# Mutations in a nanobody designed against FlgN

The target is the bacterial flagellar protein FlgN.

Target sequence: MFWGLVVVTLQALLSDLFELLRYELDKYYELLKILYAERDLLVKREIKELEELIKDEESTIQKIQKIEITRDALLTRLATEEGLVDQSLNATTITSLADEPLKSDYQRLFQRVERVKREFEFINDTNKSLLESEQEYASFLVDEVMRIDEPGDTYQDDGHVRSPEGKGMFDHRI

Starting nanobody, numbered sequentially along the chain: QVQLQESGGGLVQAGGSLRLSCAASGNTFILLVMGWYRQAPGKEREFVAAIRYGGITEYADSVKGRFTISRDNAKNTVYLQMNSLKPEDTAVYYCASEYGKYWGQGTQVTVSS

Backbone model:
């Protein structure tokens, strides 16, 4: 009954997906700023400021997760309507389905996405290594000075603060 | 569970204005399409306005030029600015999302002559 509310065409769905991907990209830029600030705090060993930054990181990740769920649902709908149920839509396929000027907009967007993906992987790996070094140093000091029974409660061994699993940018389908 | 909560209804004189709000909560995903429907007593529910995530809008012919739909994606909220209200705009106004998959409880708008 309400499907006539807004005409749902292929180009309309592709326009919605584009705006969603732009928003996701904006959130990844936000996350990059946080991760670079995190690197600086890890180098300086400023734990109190790090705690506040982690809250911002978690909030941004939660926004990205909402986008990812929505993107996956939209891609599934696109794939079904185009007869691609068993195929994952990728950047090339999505771009080929779009009419101009949206096609050119998608080409530029995906180039930016690739740059951001590489930068995110770099800074995330950098921060993981720095955190591991800090945990090793702190564990050594605790063992030598305090002789405590539970060093793990003070320093967690999960690699990086909020995304220990390999959930990267646009992992689902793109 | 997705919940839609309307507010801003009331009694207003003909020619007046009201602004309806609808706040969404409980969604783990982005609501791509949000909109407004209305139902007068004894009549079927009818489309009023819709807005897509990217900002594209659609209006029923009866409200074009008088009503403006907008959304604040950061607040997960959609608005309906209703100007130049007429007695025939009297209805319960419902917020809806995702092509009518999710509905609010409704808010009464009454336009007196």
């Amino acid at each position: 009954m309400f499907w006539g509310l807004v005409v749902v065409t292929l180009q309309a769905l592709l326009s919605d997906l584009f705006e969603l991907l732009r928003y996701e990209l904006d959130k990844y830029y936000e996350l990059l700023k946080i991760l670079y600030a995190e690197r600086d705090l890890l180098v300086k060993r400023e734990i109190k400021e790090l705690e506040e930054l982690i809250k911002d990181e978690e909030s941004t990740i939660q926004k990205i997760q909402k986008i990812e769920i929505t993107r996956d649902a939209l891609l599934t709908r696109l794939a079904t309507e185009e007869g691609l149920v068993d195929q994952s839509l990728n950047a090339t396929t999505i771009t080929s389905l779009a009419d101009e000027p949206l096609k050119s907009d998608y080409q530029r967007l995906f180039q930016r996405v690739e740059r951001v993906k590489r930068e995110f992987e770099f800074i995330n790996d950098t921060n993981k290594s720095l955190l591991e070094s800090e945990q090793e140093y702190a564990s050594f000091l605790v063992d030598e000075v305090m002789r405590i029974d539970e060093p793990g409660d003070t320093y967690q061994d999960d690699g990086h603060v909020r995304s220990p699993e390999g959930k990267g940018m646009f992992d689902h389908r793109i | 569970q997705v919940q839609l909560q309307e507010s801003g209804g009331g009694l207003v004189q003909a020619g007046g204005s009201l602004r309806l709000s609808c706040a969404a909560s409980g969604n783990t995903f982005i609501l791509l399409v949000m909109g407004w429907y209305r139902q007068a007593p004894g009549k079927e529910r009818e489309f009023v306005a819709a807005i897509r995530y990217g900002g594209i809008t659609e209006y029923a012919d009866s409200v074009k030029g008088r009503f403006t739909i907008s959304r604040d994606n950061a607040k997960n909220t959609v608005y309906l600015q209703m100007n130049s209200l007429k007695p025939e705009d009297t209805a319960v106004y419902y917020c809806a999302s995702e092509y009518g998959k999710y509905w609010g409880q409704g808010t009464q708008v009454t336009v007196s002559s």

All structures and outcomes here are computed predictions, not measurements, and real binding may differ.

## Y99F

Tyr99, in the binder's CDR3, packs against target Trp3. The predicted verdict on Y99F is a gain in binding. Phe99 keeps that packing, reaches Val6 and forms a backbone hydrogen bond to Trp3. Losing the hydroxyl may help the ring settle against this nonpolar N-terminal loop. The candidate becomes the baseline, the design on which further mutations are made.

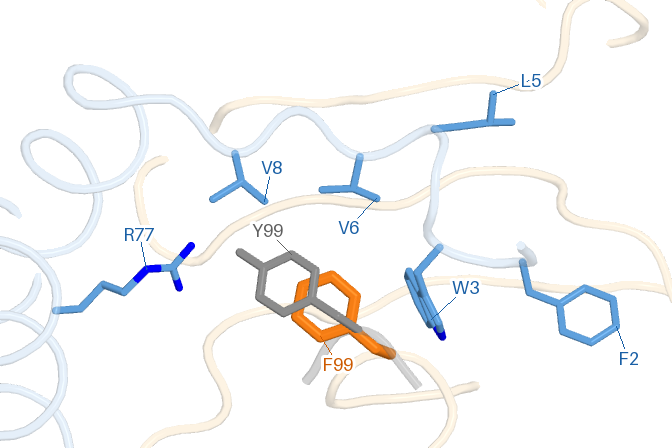
Y99F near target Trp3, Val6 and Val8, with the old side chain gray, the new one orange and target residues blue. The close-ups each come from a single predicted structure, whose polar contacts are dashed; the description keeps to bonds found in a majority of the models.

## Y53F and E98I

Binder Tyr53 (CDR2) rests on target Glu19 and Leu20, while Glu98 (CDR3) has no steady contact. Against the baseline, this candidate wins on predicted affinity. Phe53 adds target Tyr23, Ile98 packs on Trp3 and Val6, and binder Arg52 gains a hydrogen bond to the Val7 backbone, although some packing elsewhere is lost. Both mutations plausibly suit their nonpolar neighbors, but their contributions cannot be separated. Both are carried forward.

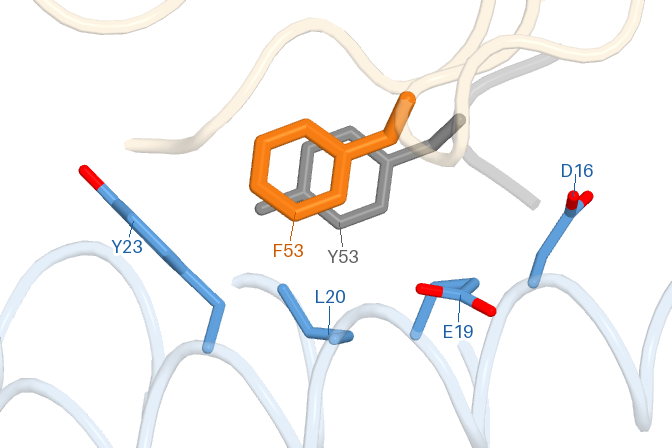
Y53F beside target Glu19, Leu20 and Tyr23.

## I98V

Binder Ile98 lies against target Trp3 and Val6. With I98V, modelled binding is essentially unaffected. Valine touches the same residues, suggesting that a slightly shorter branched hydrophobe serves equally well. The baseline keeps isoleucine.

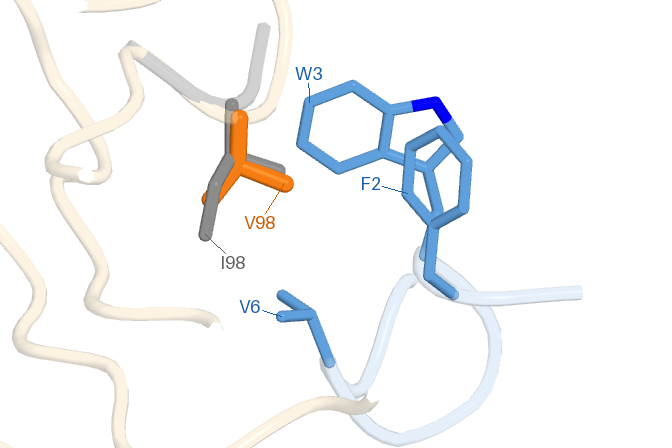
I98V with target Phe2, Trp3 and Val6.

## F29G and L31P

In CDR1, Phe29 only grazes target Lys66, Ile69 and Thr70, and Leu31 has no lasting contact. Together, the mutations are expected to make the nanobody bind better.

Neither new residue adds a contact itself. However, binder Ile30 forms a backbone-to-backbone hydrogen bond with Lys66, Leu32 reaches target Asp16, and framework Asn73 meets Tyr23. Ile30 gives up packing on Thr70, and binder Glu58 loses its contacts with Val6. Glycine permits unusual backbone angles and proline restricts them, so the pair may reshape CDR1 to fit the helix. Both enter the baseline.

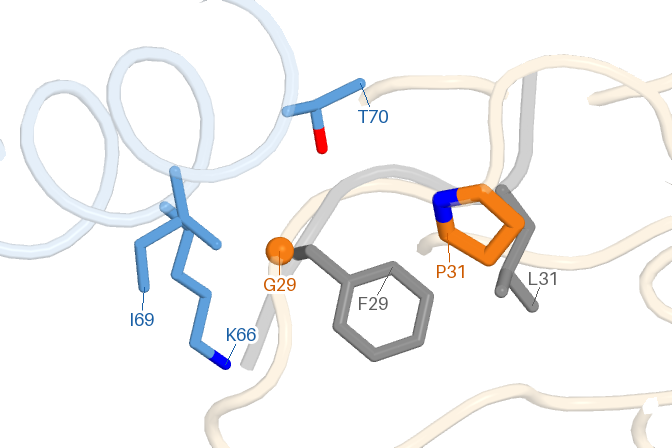
F29G and L31P near target Lys66, Ile69 and Thr70.

## K101N

Lys101, in CDR3, packs against target Trp3. According to the structural model, K101N leaves binding about the same. Asparagine also touches Trp3, so the positive charge appears unnecessary for this contact. The baseline retains lysine.

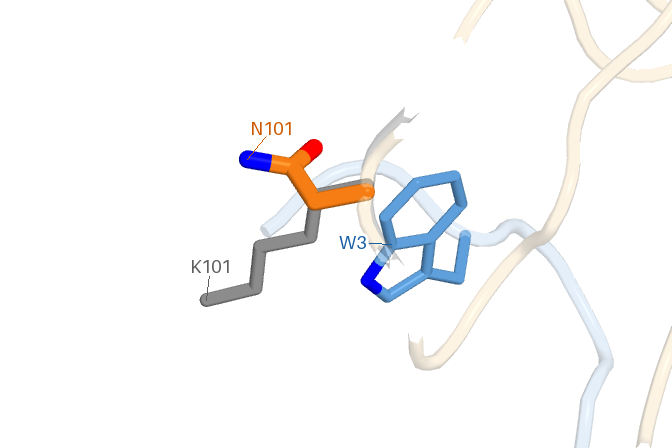
K101N next to target Trp3.

## R52S

Arg52, in CDR2, forms a salt bridge with target Asp16 and a hydrogen bond to the Val7 backbone. R52S is predicted to be highly detrimental to binding.

Serine hydrogen-bonds to Asp16, but the Val7 bond is gone and the pose shifts. Binder Gly54, Ile56 and Phe99 gain contacts, while Leu32, Phe47 and Asn73 lose some. Serine probably lacks the charge and reach to tie the target's helix and loop together. Arg52 stays.

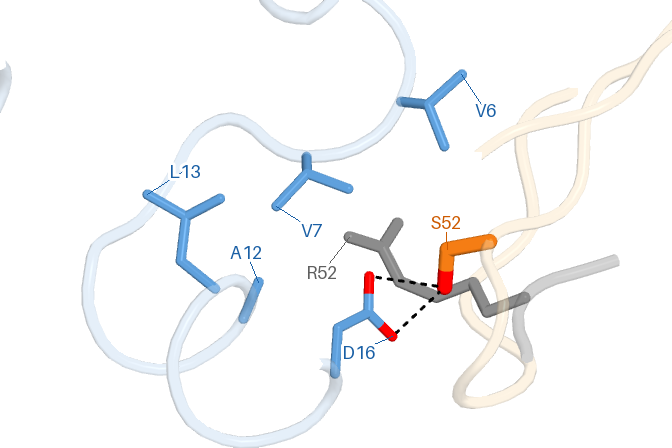
R52S among target Val6, Val7 and Asp16.

## V33T

Binder Val33, in CDR1, packs on target Val6. The computed result for V33T is a loss of affinity. Threonine still touches Val6, and binder Leu32 gains Leu20, but the Ile30–Lys66 hydrogen bond and the Leu32–Asp16 and Phe99–Leu13 contacts disappear. Since threonine resembles valine in shape, its polar hydroxyl may be what unsettles the site. The mutation is discarded.

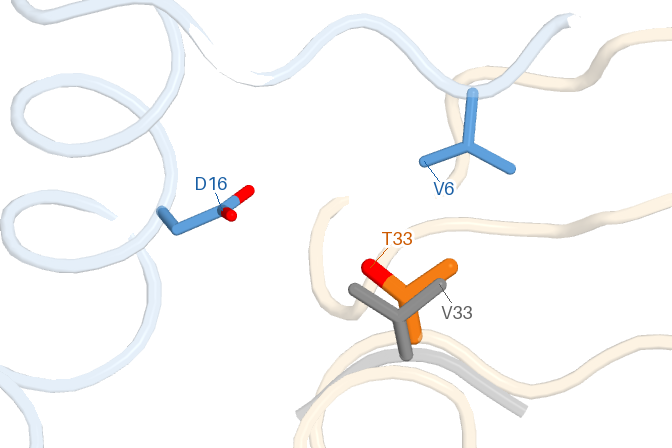
V33T with target Val6 and Asp16.

## V33M

The same binder valine, resting on target Val6, now becomes methionine. This candidate loses to the baseline on predicted affinity. Met33 keeps the Val6 contact, but binder Leu32, Asn73 and Phe99 lose Asp16, Tyr23 and Leu13, respectively. Taken with threonine, this suggests that the position needs a side chain both compact and nonpolar. Valine remains.

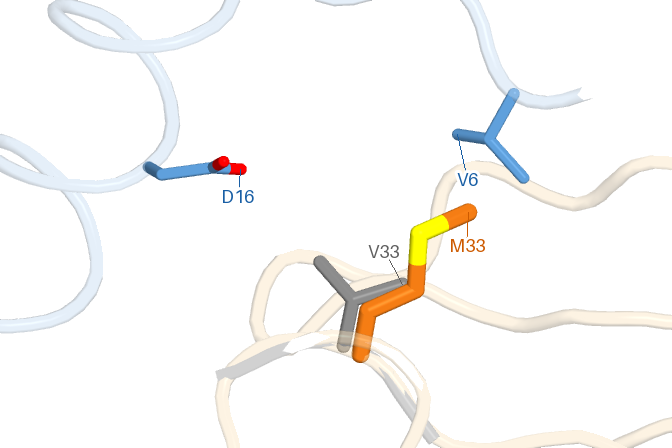
V33M with target Val6 and Asp16.

## Y59R

Tyr59, in CDR2, only brushes target Leu5. With Y59R, binding is expected to be about the same. Arginine is equally peripheral, which probably explains why such different chemistry matters so little. The baseline is unchanged.

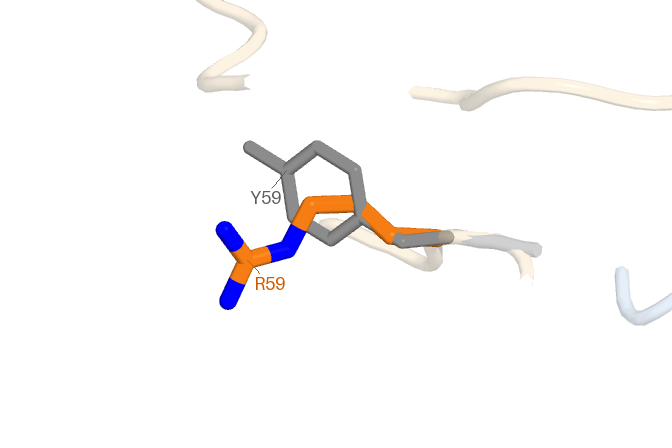
Y59R, with no target residue close enough to be drawn.

## G29F and I98E

Binder Gly29 lightly touches target Lys66, Ile69 and Thr70, and Ile98 packs on Trp3. Restoring both starting residues is predicted to make the nanobody bind worse.

Phe29 remains marginal, and Glu98 only skims Trp3. Binder Asn27 gains a backbone hydrogen bond to Lys66 and Ile30 regains packing on Thr70, but the Ile30–Lys66 bond and the Leu32–Asp16 and Asn73–Tyr23 contacts vanish. Either a rearranged CDR1 or a charge beside the tryptophan could be responsible. Neither reversion is kept.

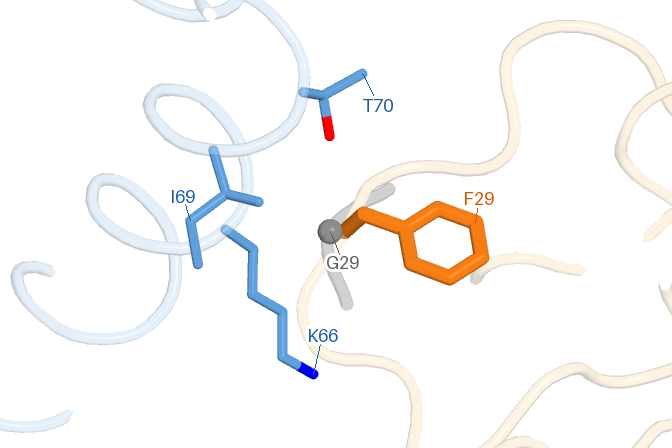
G29F near target Lys66, Ile69 and Thr70.

## F99G

In the baseline, binder Phe99 packs on target Val8 and Leu13. The model indicates that F99G greatly decreases binding. Glycine merely grazes Gly4, and binder Ile30 and Leu32 lose their contacts with Lys66 and Asp16, while CDR2 gains contacts at Ala12 and Asp16. Removing the whole side chain probably leaves a gap and lets the binder settle differently. Phe99 is retained.

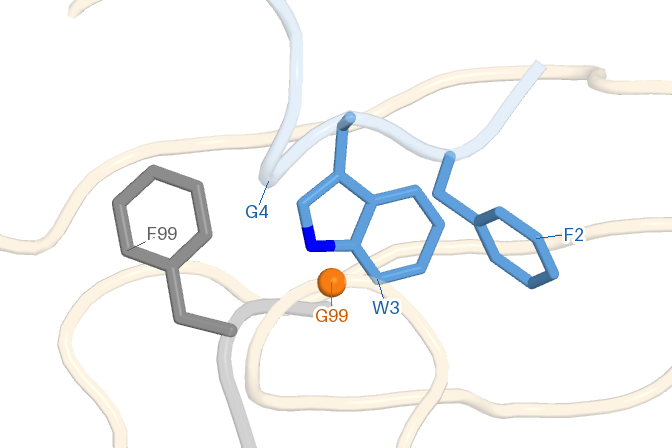
F99G near target Phe2, Trp3 and Gly4, with the old binder laid onto the new pose.

## T28G

Thr28, in CDR1, makes only glancing contact with target Ile69. In this binder, T28G is predicted to be beneficial. Gly28 lightly touches Lys66 and Ile69, and binder Ile30 now packs on Leu20. A more pliable backbone may let Ile30 seat better between the target helices. This candidate becomes the baseline.

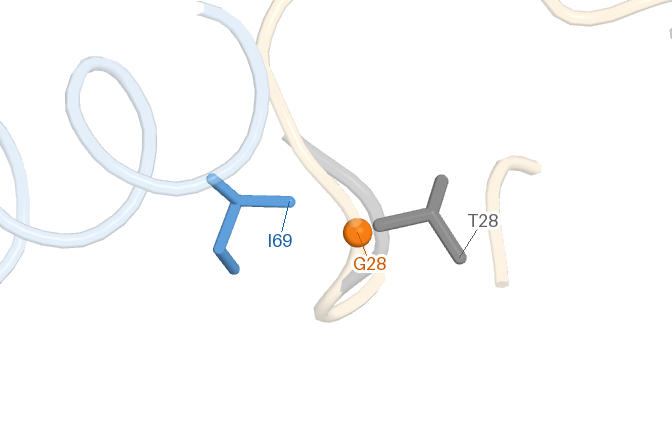
T28G beside target Ile69.

## L32H

Binder Leu32, in CDR1, packs against target Asp16, Leu20, Thr70 and Leu74. The predicted verdict on L32H is a large loss. Histidine keeps only Thr70 and Leu74, and binder Phe99 loses Leu13. A rigid, polar ring probably fits poorly in this largely nonpolar space between helices. Leucine stays.

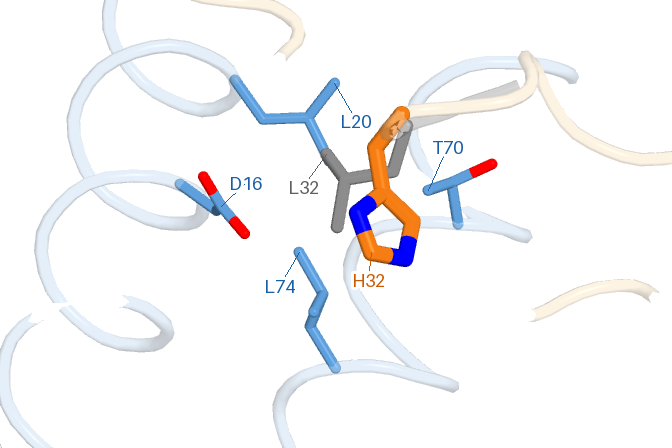
L32H among target Asp16, Leu20, Thr70 and Leu74.

## G29F

Binder Gly29, at the fringe of target Lys66, Ile69 and Thr70, now reverts on its own. The candidate falls behind the baseline in computed affinity. Phe29 and Ile30 both pack on Thr70, but Ile30 loses Leu20 and its hydrogen bond with Lys66, and Leu32 loses Asp16. This isolates an advantage for glycine, probably because it lets the neighboring residues sit properly. Gly29 is kept.

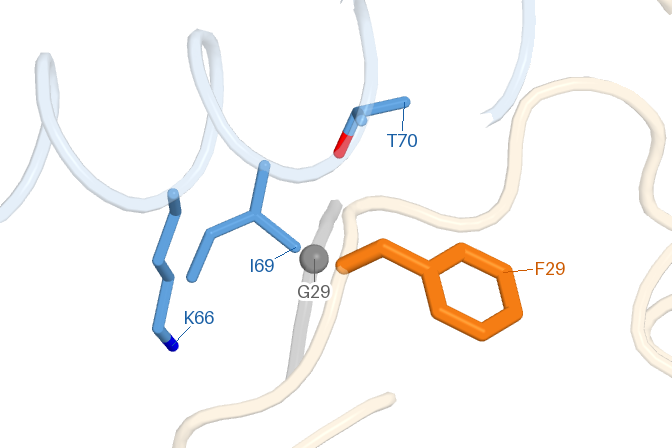
G29F alone, with target Lys66, Ile69 and Thr70.

## G26K and S97G

Gly26 (CDR1) hydrogen-bonds through its backbone to target Lys66, whereas Ser97 (CDR3) has no steady contact. With both mutations, modelled binding suffers. Lys26 preserves the bond and Gly97 stays out of contact, but binder Ile30 loses Leu20. Repulsion between the lysines or a loosened CDR3 could contribute, though the contacts do not settle the cause. Neither mutation is adopted.

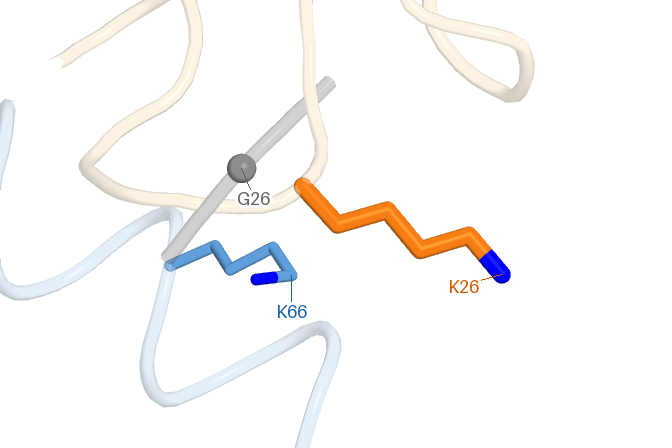
G26K beside target Lys66.

## G54Y

Gly54, in CDR2, just reaches target Glu19. G54Y is expected to make the nanobody bind much worse. Yet tyrosine hydrogen-bonds to Asp16 and packs on Asp16 and Glu19, while binder Gly28 and Ile30 gain contacts with Lys66 and Thr70. These additions do not explain the outcome; strain in a turn that favors glycine is one possibility. The baseline keeps Gly54.

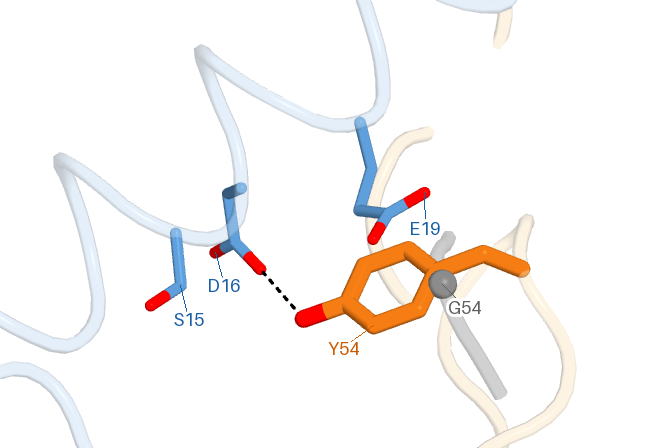
G54Y near target Ser15, Asp16 and Glu19.

## L32G and F99D

Binder Leu32 contacts target Asp16, Leu20, Thr70 and Leu74, and Phe99 contacts Val6, Val8 and Leu13. According to the model, the double mutation leaves binding roughly unchanged.

Gly32 only grazes Thr70, and Asp99 packs on Trp3. Binder Ile98 and Lys101 gain target Phe2, while framework Tyr37 loses Trp3. A rearranged target loop may compensate, but the contacts do not fully explain how so much packing can be spared. Neither hydrophobe, then, appears essential in every context. The baseline stands.

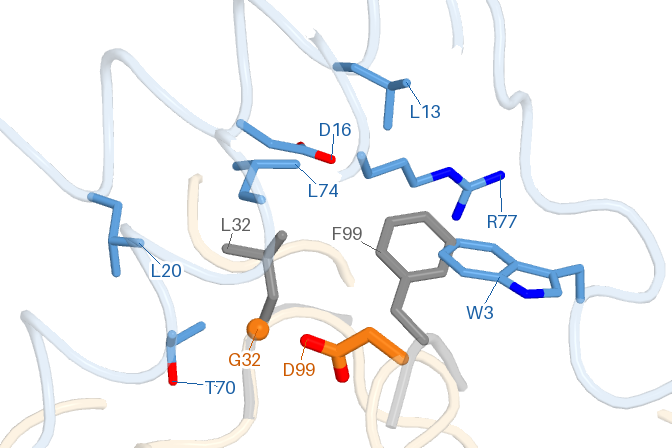
L32G and F99D with target Trp3, Leu13, Asp16, Leu20, Thr70, Leu74 and Arg77.

## V33T and I98E

In the current baseline, binder Val33 lightly touches target Val6 and Asp16, and Ile98 packs on Trp3. The pair of mutations is predicted to be strongly detrimental.

Neither new residue holds a steady contact. Binder Arg52 loses its hydrogen bond to Val7, Ile30 loses Leu20, and Phe47 loses Gly4. The drop exceeds that for V33T alone on an earlier baseline, suggesting that glutamate adds a penalty beside the nonpolar loop. Both are discarded.

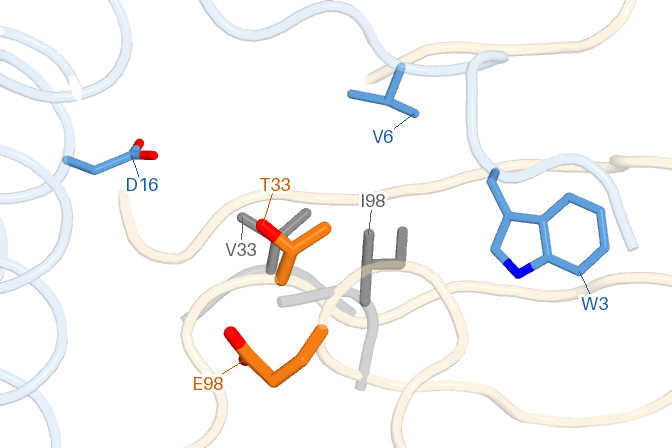
V33T and I98E near target Trp3, Val6 and Asp16.

## The final design

The best design carries T28G, F29G, L31P, Y53F, E98I and Y99F. It is predicted to bind far better than the starting nanobody, and its interface is modelled with confidence.

Final sequence: QVQLQESGGGLVQAGGSLRLSCAASGNGGIPLVMGWYRQAPGKEREFVAAIRFGGITEYADSVKGRFTISRDNAKNTVYLQMNSLKPEDTAVYYCASIFGKYWGQGTQVTVSS

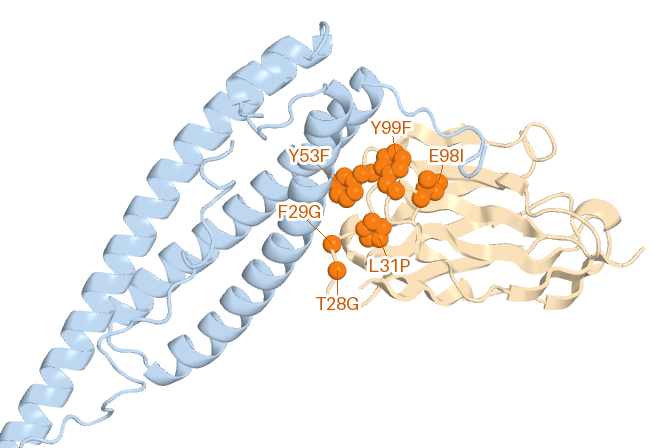
The final complex, with the target pale blue, the binder pale orange and side chains that differ from the start as orange spheres.

## What the predictions favor against FlgN

Along the target's N-terminal loop, the predictions favor nonpolar partners. Binder Phe99 covers Val6, Val8 and helical Leu13, and isoleucine or valine at position 98 meets Trp3. Binder Tyr37, Lys101 and Trp103 also contact Trp3, while Phe47 and Glu58 lie against Leu5. Position 33 does best with compact, nonpolar valine.

The key polar residue is binder Arg52, whose long, charged side chain links target Asp16 to the Val7 backbone. On the helices, the favored arrangement places binder Phe53 against Glu19, Leu20 and Tyr23, with aliphatic Ile30 and Leu32 spanning from Leu20 to Ile67 and Leu74, respectively. Glycines at 28 and 29 appear to help seat CDR1, whose backbone hydrogen-bonds to Lys66 and Thr70. Pro31 accompanies them but is never tested alone.

The predictions disfavor phenylalanine at 29, histidine at 32, threonine or methionine at 33, serine at 52, tyrosine at 54, glycine at 99 and, less directly, glutamate at 98 and the G26K and S97G pair. Positions 59 and 101 tolerate the mutations tried, as do 32 and 99 when changed together to glycine and aspartate. Extra contacts alone do not ensure better predicted binding, so a mutation is best judged by how the whole interface responds.